The surface that this nanobody covers on the SUKH-3 immunity protein, from a toxin-antitoxin system of Actinomycetes, is a set of strands bordered by loops. The strands display aromatic and aliphatic side chains among polar and acidic ones, and the loops add further rings, several cysteines and an aspartate.

The target sequence is: MEQDTRNGTAPLVRDVLPVLTAELVRLLEEEGERELAICAHDLRIVADCGCGDDFCQSFYTEPRPHGPYGPGHRNVCLVVDRGYLILDVVHGRIMFVEVLDRPELRPALTAALAAARAAASPTPPTGAEA

The starting nanobody is: EVQLVESGGGLVQPGGSLRLSCAASGFSLRYFHMGWFRQAPGQEREFVALISNSGDRTDYSDSAKGRFTISRDNAKNTVYLQMNSLKPEDTGVYFCAATATAHFTTDENYMAYWGQGTQVTVSS

Structure prediction before any mutation:
Amino acid sequence: MEQDTRNGTAPLVRDVLPVLTAELVRLLEEEGERELAICAHDLRIVADCGCGDDFCQSFYTEPRPHGPYGPGHRNVCLVVDRGYLILDVVHGRIMFVEVLDRPELRPALTAALAAARAAASPTPPTGAEA
Amino acid sequence: EVQLVESGGGLVQPGGSLRLSCAASGFSLRYFHMGWFRQAPGQEREFVALISNSGDRTDYSDSAKGRFTISRDNAKNTVYLQMNSLKPEDTGVYFCAATATAHFTTDENYMAYWGQGTQVTVSS
Repeated sequence: MEQDTRNGTAPLVRDVLPVLTAELVRLLEEEGERELAICAHDLRIVADCGCGDDFCQSFYTEPRPHGPYGPGHRNVCLVVDRGYLILDVVHGRIMFVEVLDRPELRPALTAALAAARAAASPTPPTGAEA
Repeated sequence: EVQLVESGGGLVQPGGSLRLSCAASGFSLRYFHMGWFRQAPGQEREFVALISNSGDRTDYSDSAKGRFTISRDNAKNTVYLQMNSLKPEDTGVYFCAATATAHFTTDENYMAYWGQGTQVTVSS
């Protein structure tokens, strides 16, 4: 926890959602995606999906793209017992983690995103911000 | 385990109609935006129609507008493409595809699941 505050870096998925991180690493190894499994240890929660659906706990692990990801983009669909885990991968980089029907993850994800936003906008709270 | 299976393709005369179905197994369509894509021989696959997970939004290619209707029945875990006023240029293999709700997009690279396709041939 103290390590994340040194550089203003987005929260680590392994710190916020350790069960999900372990699941991602295991499933990626089972799929033969060893390089992605190594990268999954160091994913950061950069932004929420913005979709607003109650069943969606998805988040960006790299900055939001300004358009399509382009060449080298592929989905990695991971088989889970409940819900859905799907990765957007571009040239071996995990860009987005699609998490569907995993509502138990939402409180920790929401808190991490709120903390990241507060750190990025450290204006003293004196009034409503839009 | 996850499968999308298209059906309803076939041979039809110009001006005719076909109804394509896409049945999902191993996952629930209610979490996914669904689309139809098509590919003619020697050509790149192209977008045809897209419907949001709730069914509130639809999008169509220019060639499909006014002639094709995408719909979904989440209780039956099935998506449909009603194709009317068919033309020879509609000939091709039609694919059903699914993308997760964060990506309401016609870009096929966002589609997580694909069906095997069903052949549609429009010929006199």

All structures and binding outcomes here come from computation, and none has been measured. Residues are numbered sequentially along each chain, without an antibody numbering scheme.

At the start, the binder's CDR1 lies against target F55, Y84, I86 and D101, while its CDR3 reaches from target D53 across the strands to Y69. Each trial alters the working design, the best one so far, and is judged against it.

The first trial makes Y110->R in CDR3, replacing a tyrosine that rests against target Y69 and H73. The variant scores below the working design. It cannot be placed on the target with confidence, so its contacts are unknown. A flexible, charged side chain is probably a poor substitute for a ring lying against other rings.

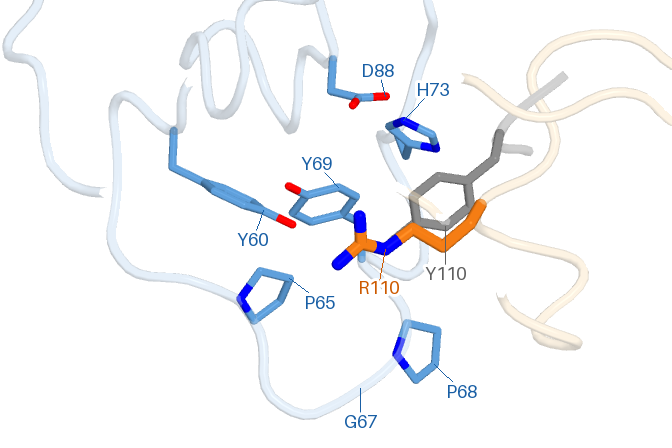
Y110->R is shown with the old side chain in gray, the new one in orange, and target residues including Y69, H73 and D88 in blue. These views use one predicted model apiece and draw its polar contacts as dashes; some don't hold up in repeat predictions, and the text doesn't count them.

Next comes A100->L, at a CDR3 alanine that touches target E98. Predicted binding is weaker, and no dependable arrangement of the complex emerges. There may be too little room for leucine here, especially as it would press a greasy group against a carboxylate.

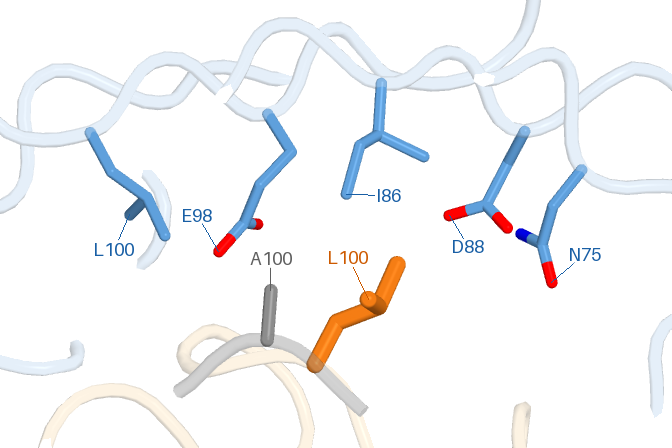
A100->L appears with target E98, L100, I86 and their neighbors.

The third trial combines Y31->R + T101->I. In CDR1, Y31 contacts target F55, Y84 and D101, with a hydrogen bond to the last. In CDR3, T101 hydrogen-bonds to target D53 and leans on F55. The pair scores below the working design, and its position on the target is uncertain. Losing the ring or either hydroxyl could be responsible, and the trial cannot separate them.

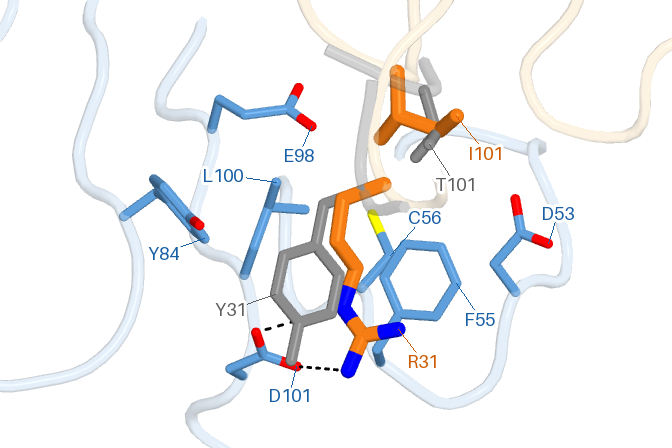
Y31->R + T101->I is shown among target residues including D53, F55, Y84 and D101.

Y31->H changes only the tyrosine that lies against target F55, Y84 and D101. This weakens predicted binding and leaves no reliable model of the interface. Histidine keeps a ring, but a smaller and more polar one, which may cover this largely hydrophobic patch less well.

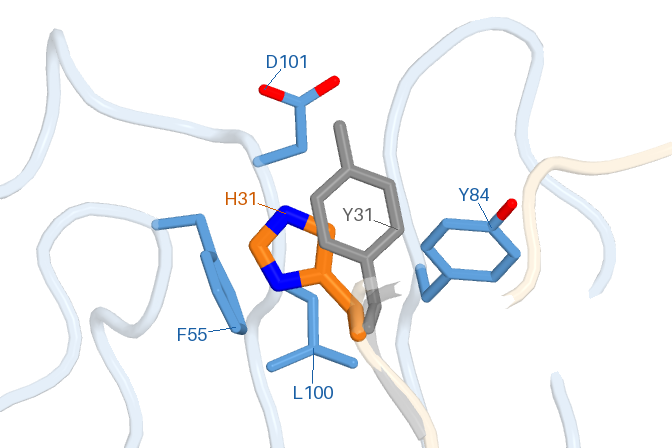
Y31->H, laid onto the earlier design's pose, is shown with target F55, Y84, L100 and D101.

With T101->E, glutamate replaces the threonine that bonds to target D53 and touches F55. The result scores far below the working design. No trustworthy contacts are available, but charge repulsion is a reasonable inference: a hydrogen-bond donor has become an acid beside target D53, with E98 also nearby.

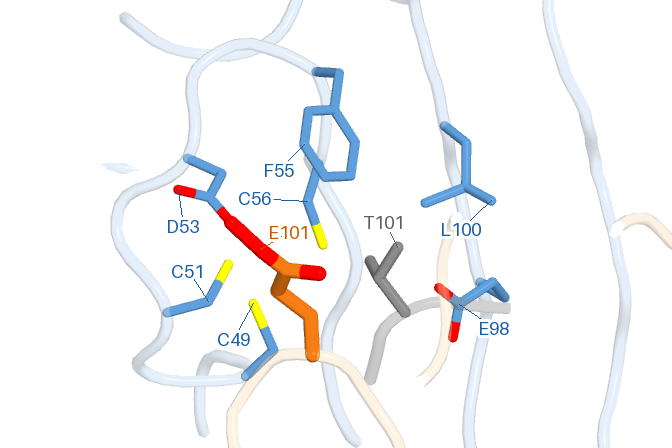
T101->E is drawn with target residues including D53, F55, C56 and E98.

The sixth trial, S28->T, alters a CDR1 serine that makes a backbone hydrogen bond with target Y84. Predicted binding is stronger, and T28 enters the working design. The bond persists, while binder Y31 gains contact with target L100 and binder T101 with target C56. Since threonine finds no new partner itself, its branched side chain may help indirectly, by steadying the loop and slightly adjusting how the binder sits.

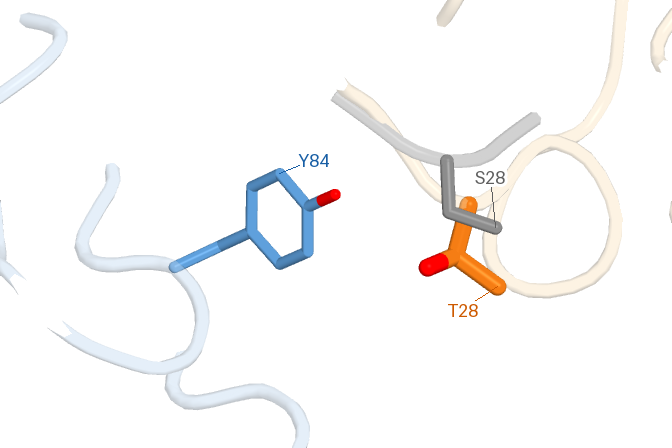
S28->T is shown beside target Y84.

Y110->L revisits the tyrosine against target Y69 and H73, which in the working design also hydrogen-bonds to the backbone of Y69. The variant scores below that design. Leucine still touches H73 and makes a backbone hydrogen bond with target N75, but both links to Y69 disappear, as does the contact of binder T101 with target C56. Taken with the arginine result, this suggests that the site favors tyrosine's flat ring and hydroxyl.

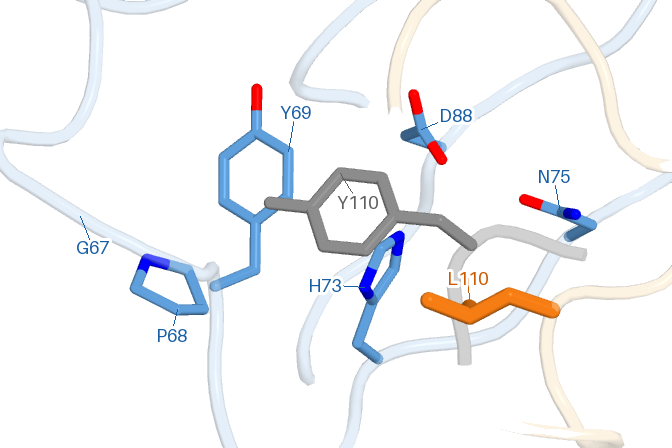
Y110->L appears with target Y69, H73, N75 and surrounding residues.

In T101->P, proline takes the place of a threonine that now touches target F55 and C56 and bonds to D53. Predicted binding is about the same, and the threonine stays. Proline lies against target F55 and L100 and cannot donate a hydrogen bond, but binder N53 picks one up with target D53, and binder Y31 regains its bond to target D101. These gains plausibly offset the losses.

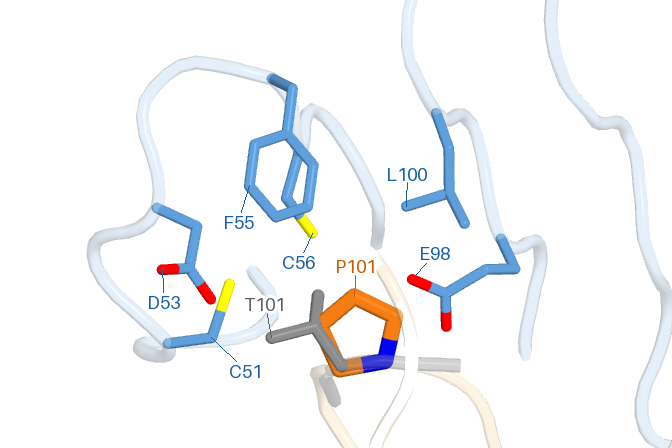
T101->P is shown with target residues including D53, F55, C56 and L100.

The ninth trial is Y31->L, where the tyrosine now spans target F55, Y84, L100 and D101. It gives weaker predicted binding. Leucine retains F55 and Y84 but reaches neither L100 nor D101, so it seems to occupy the site while supplying only part of tyrosine's packing.

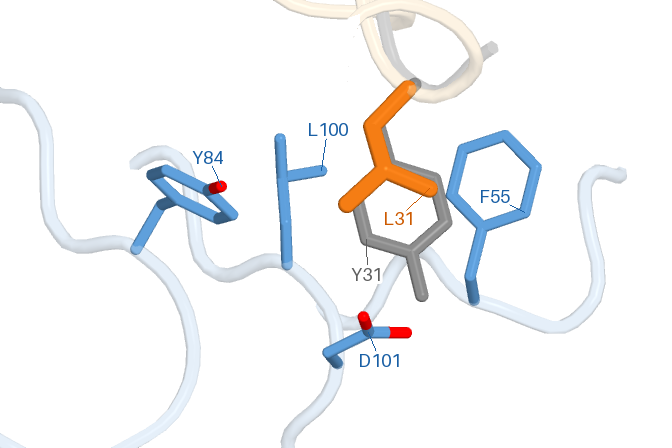
Y31->L is drawn against target F55, Y84, L100 and D101.

One residue along, F32->R replaces a phenylalanine seated on target Y84, I86 and L100. Predicted binding is much weaker, and the nanobody has no well-defined placement. These target residues form a hydrophobic patch, where burying arginine would probably strip water from its charge without compensation.

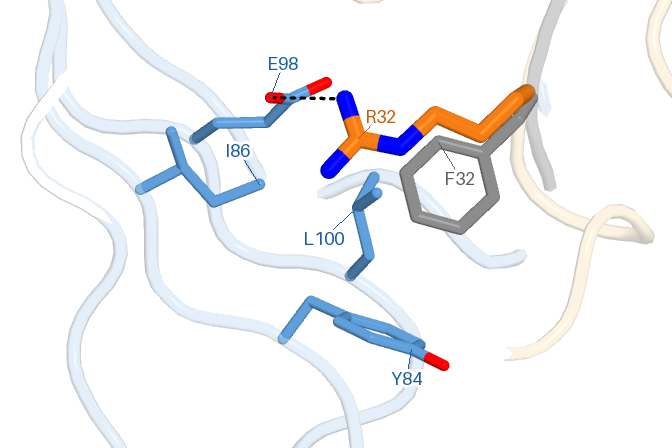
F32->R appears with target Y84, I86, E98 and L100.

Y31->N puts a short amide in place of the ring that covers target F55, Y84, L100 and D101. This variant scores far below the working design, with a binding geometry too uncertain to interpret. Asparagine may both forfeit the packing and leave a polar group unsatisfied against a greasy surface.

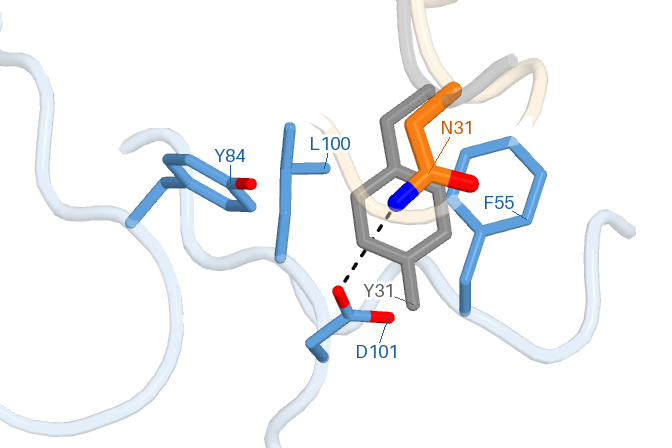
Y31->N is shown near target F55, Y84, L100 and D101.

The twelfth trial makes M111->Y at a CDR3 methionine that only grazes target N75. It scores about level with the working design and is not kept. Tyrosine is just as marginal a partner for N75, and binder T101 loses its contact with target C56. The side chain at 111 appears to contribute little to the interface.

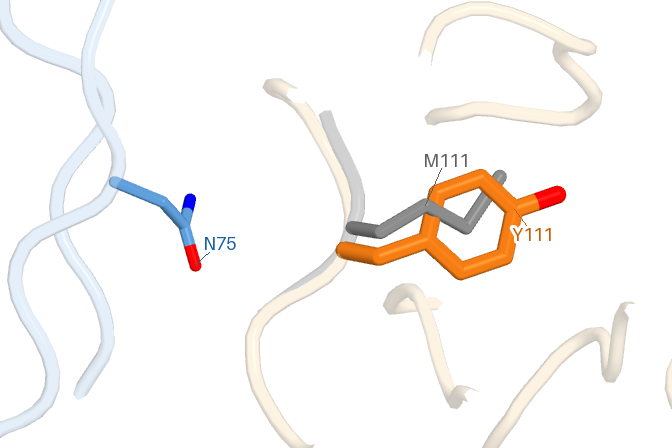
M111->Y is drawn with target N75.

T101->Y + H103->Y changes two CDR3 residues: the threonine that engages target D53, F55 and C56, and a histidine that bonds to target D88 and rests on F96. Together they weaken predicted binding. Binder Y103 keeps the histidine's contacts, and binder Y101 keeps the threonine's partners while adding target C51, L100 and a backbone hydrogen bond with E98. Elsewhere, however, binder Y31, A100 and N109 lose their respective contacts with target L100, E98 and H73. The added bulk may unseat other parts of the interface, though neither substitution can be blamed alone.

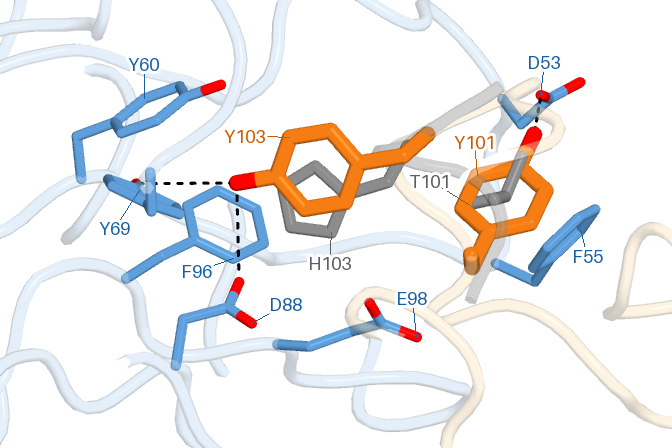
T101->Y + H103->Y is shown with target residues including D53, F55, D88, F96 and E98.

Y31->G + A100->G removes two side chains, the ring on target F55, Y84, L100 and D101 and the methyl group on target E98. The pair scores above the working design, and both glycines are carried forward. Neither makes much contact, and the gains lie elsewhere. Binder N53 now bonds to target D53. Binder T101 gives up its own bond to D53 and its contact with F55, instead resting against D53 and forming a backbone hydrogen bond with target E98.

Extra room or backbone freedom may let the loops settle differently, which the earlier, larger replacements at 31 perhaps could not allow. Neither glycine is tested alone, so the gain belongs to the pair.

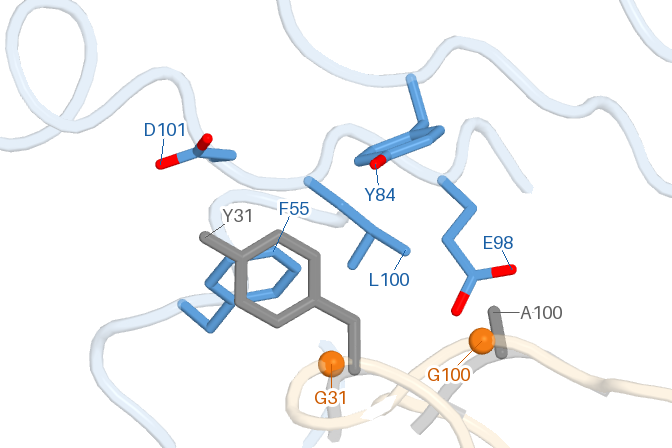
Y31->G + A100->G appears with target F55, Y84, E98, L100 and D101.

The next trial, N53->G, removes the CDR2 amide that bonds to target D53. Predicted binding is far weaker, and no convincing complex is modelled. That hydrogen bond may be important now that binder T101 no longer supplies one to the aspartate, although glycine could also loosen CDR2.

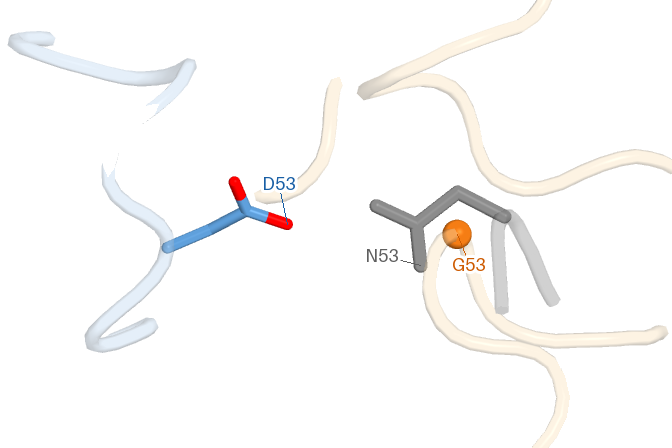
The binder's N53->G is shown beside target D53.

N53->Y + A112->L enlarges both the asparagine bonded to target D53 and a CDR3 alanine that touches target I86. The combination scores far below the working design, and how it would dock is unresolved. Tyrosine might fail to reproduce the short amide's bond, leucine might crowd the strands, or both.

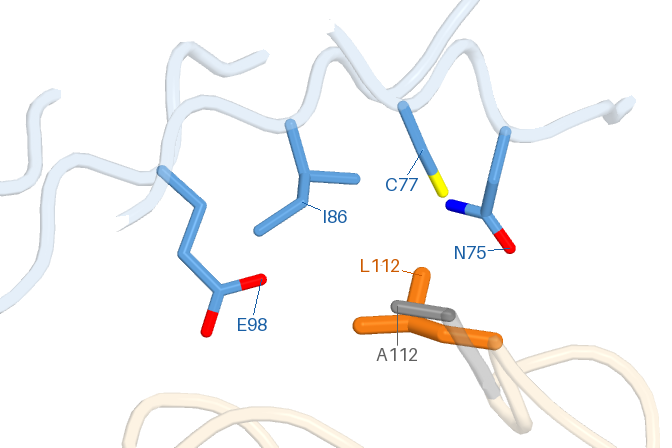
A112->L is drawn with target N75, C77, I86 and E98.

A112->V gives the same alanine, still against target I86, two more methyl groups. Predicted binding is much stronger, and the valine is kept. It touches target N75 and C77 as well as I86. On either side, binder M111 gains a backbone hydrogen bond with target N75 and binder Y113 regains contact with target C77, while farther away binder R30 forms a salt bridge with target D53. Valine probably fills a shallow space, and its preference for an extended backbone may align this stretch of CDR3 with the target strand. Leucine appears here only alongside another substitution, so the size limit remains uncertain.

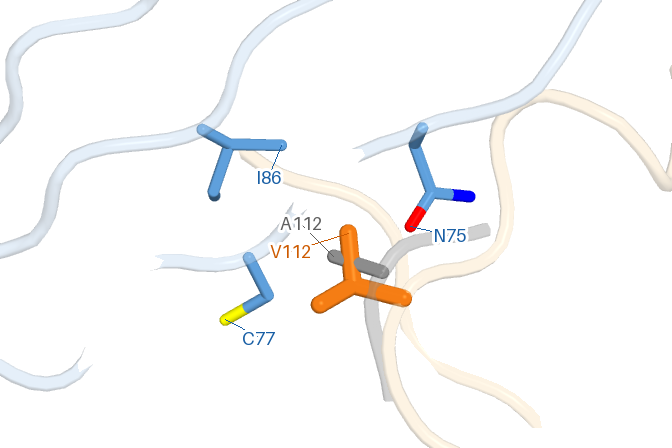
A112->V is shown with target N75, C77 and I86.

The best design overall carries S28->T + Y31->G + A100->G + A112->V. It scores far above the starting nanobody, and its interface is predicted with confidence.

Its sequence is: EVQLVESGGGLVQPGGSLRLSCAASGFTLRGFHMGWFRQAPGQEREFVALISNSGDRTDYSDSAKGRFTISRDNAKNTVYLQMNSLKPEDTGVYFCAATGTAHFTTDENYMVYWGQGTQVTVSS

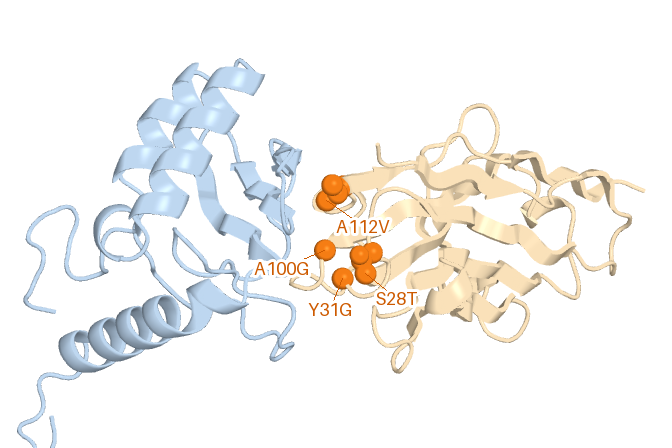
The whole final complex is shown with the target in pale blue, the binder in pale orange and the side chains that differ from the start as orange spheres.

Against this target, the predictions favor hydrophobic side chains that fit the strands closely: binder F32 on the patch around target Y84 and L100, and a compact, branched V112 on target N75, C77 and I86. They also favor tyrosine at binder 110 against target Y69 and H73, and threonine at 28, whose backbone bond is to target Y84. Glycines at binder 31 and 100 are favored as a pair, in an interface where CDR3 makes backbone hydrogen bonds with target E98 and N75.

The target's acids are met by donors and positive charge, with binder N53 and R30 at target D53 and binder H103 at target D88, although R30 and H103 are never tested individually. Binder 101 accepts threonine or proline, and 111 accepts methionine or tyrosine. The predictions argue against an acid at binder 101, arginine at 32 or 110, leucine at 100 or 110, histidine, leucine or asparagine at 31, paired tyrosines at 101 and 103, and loss of the asparagine at 53.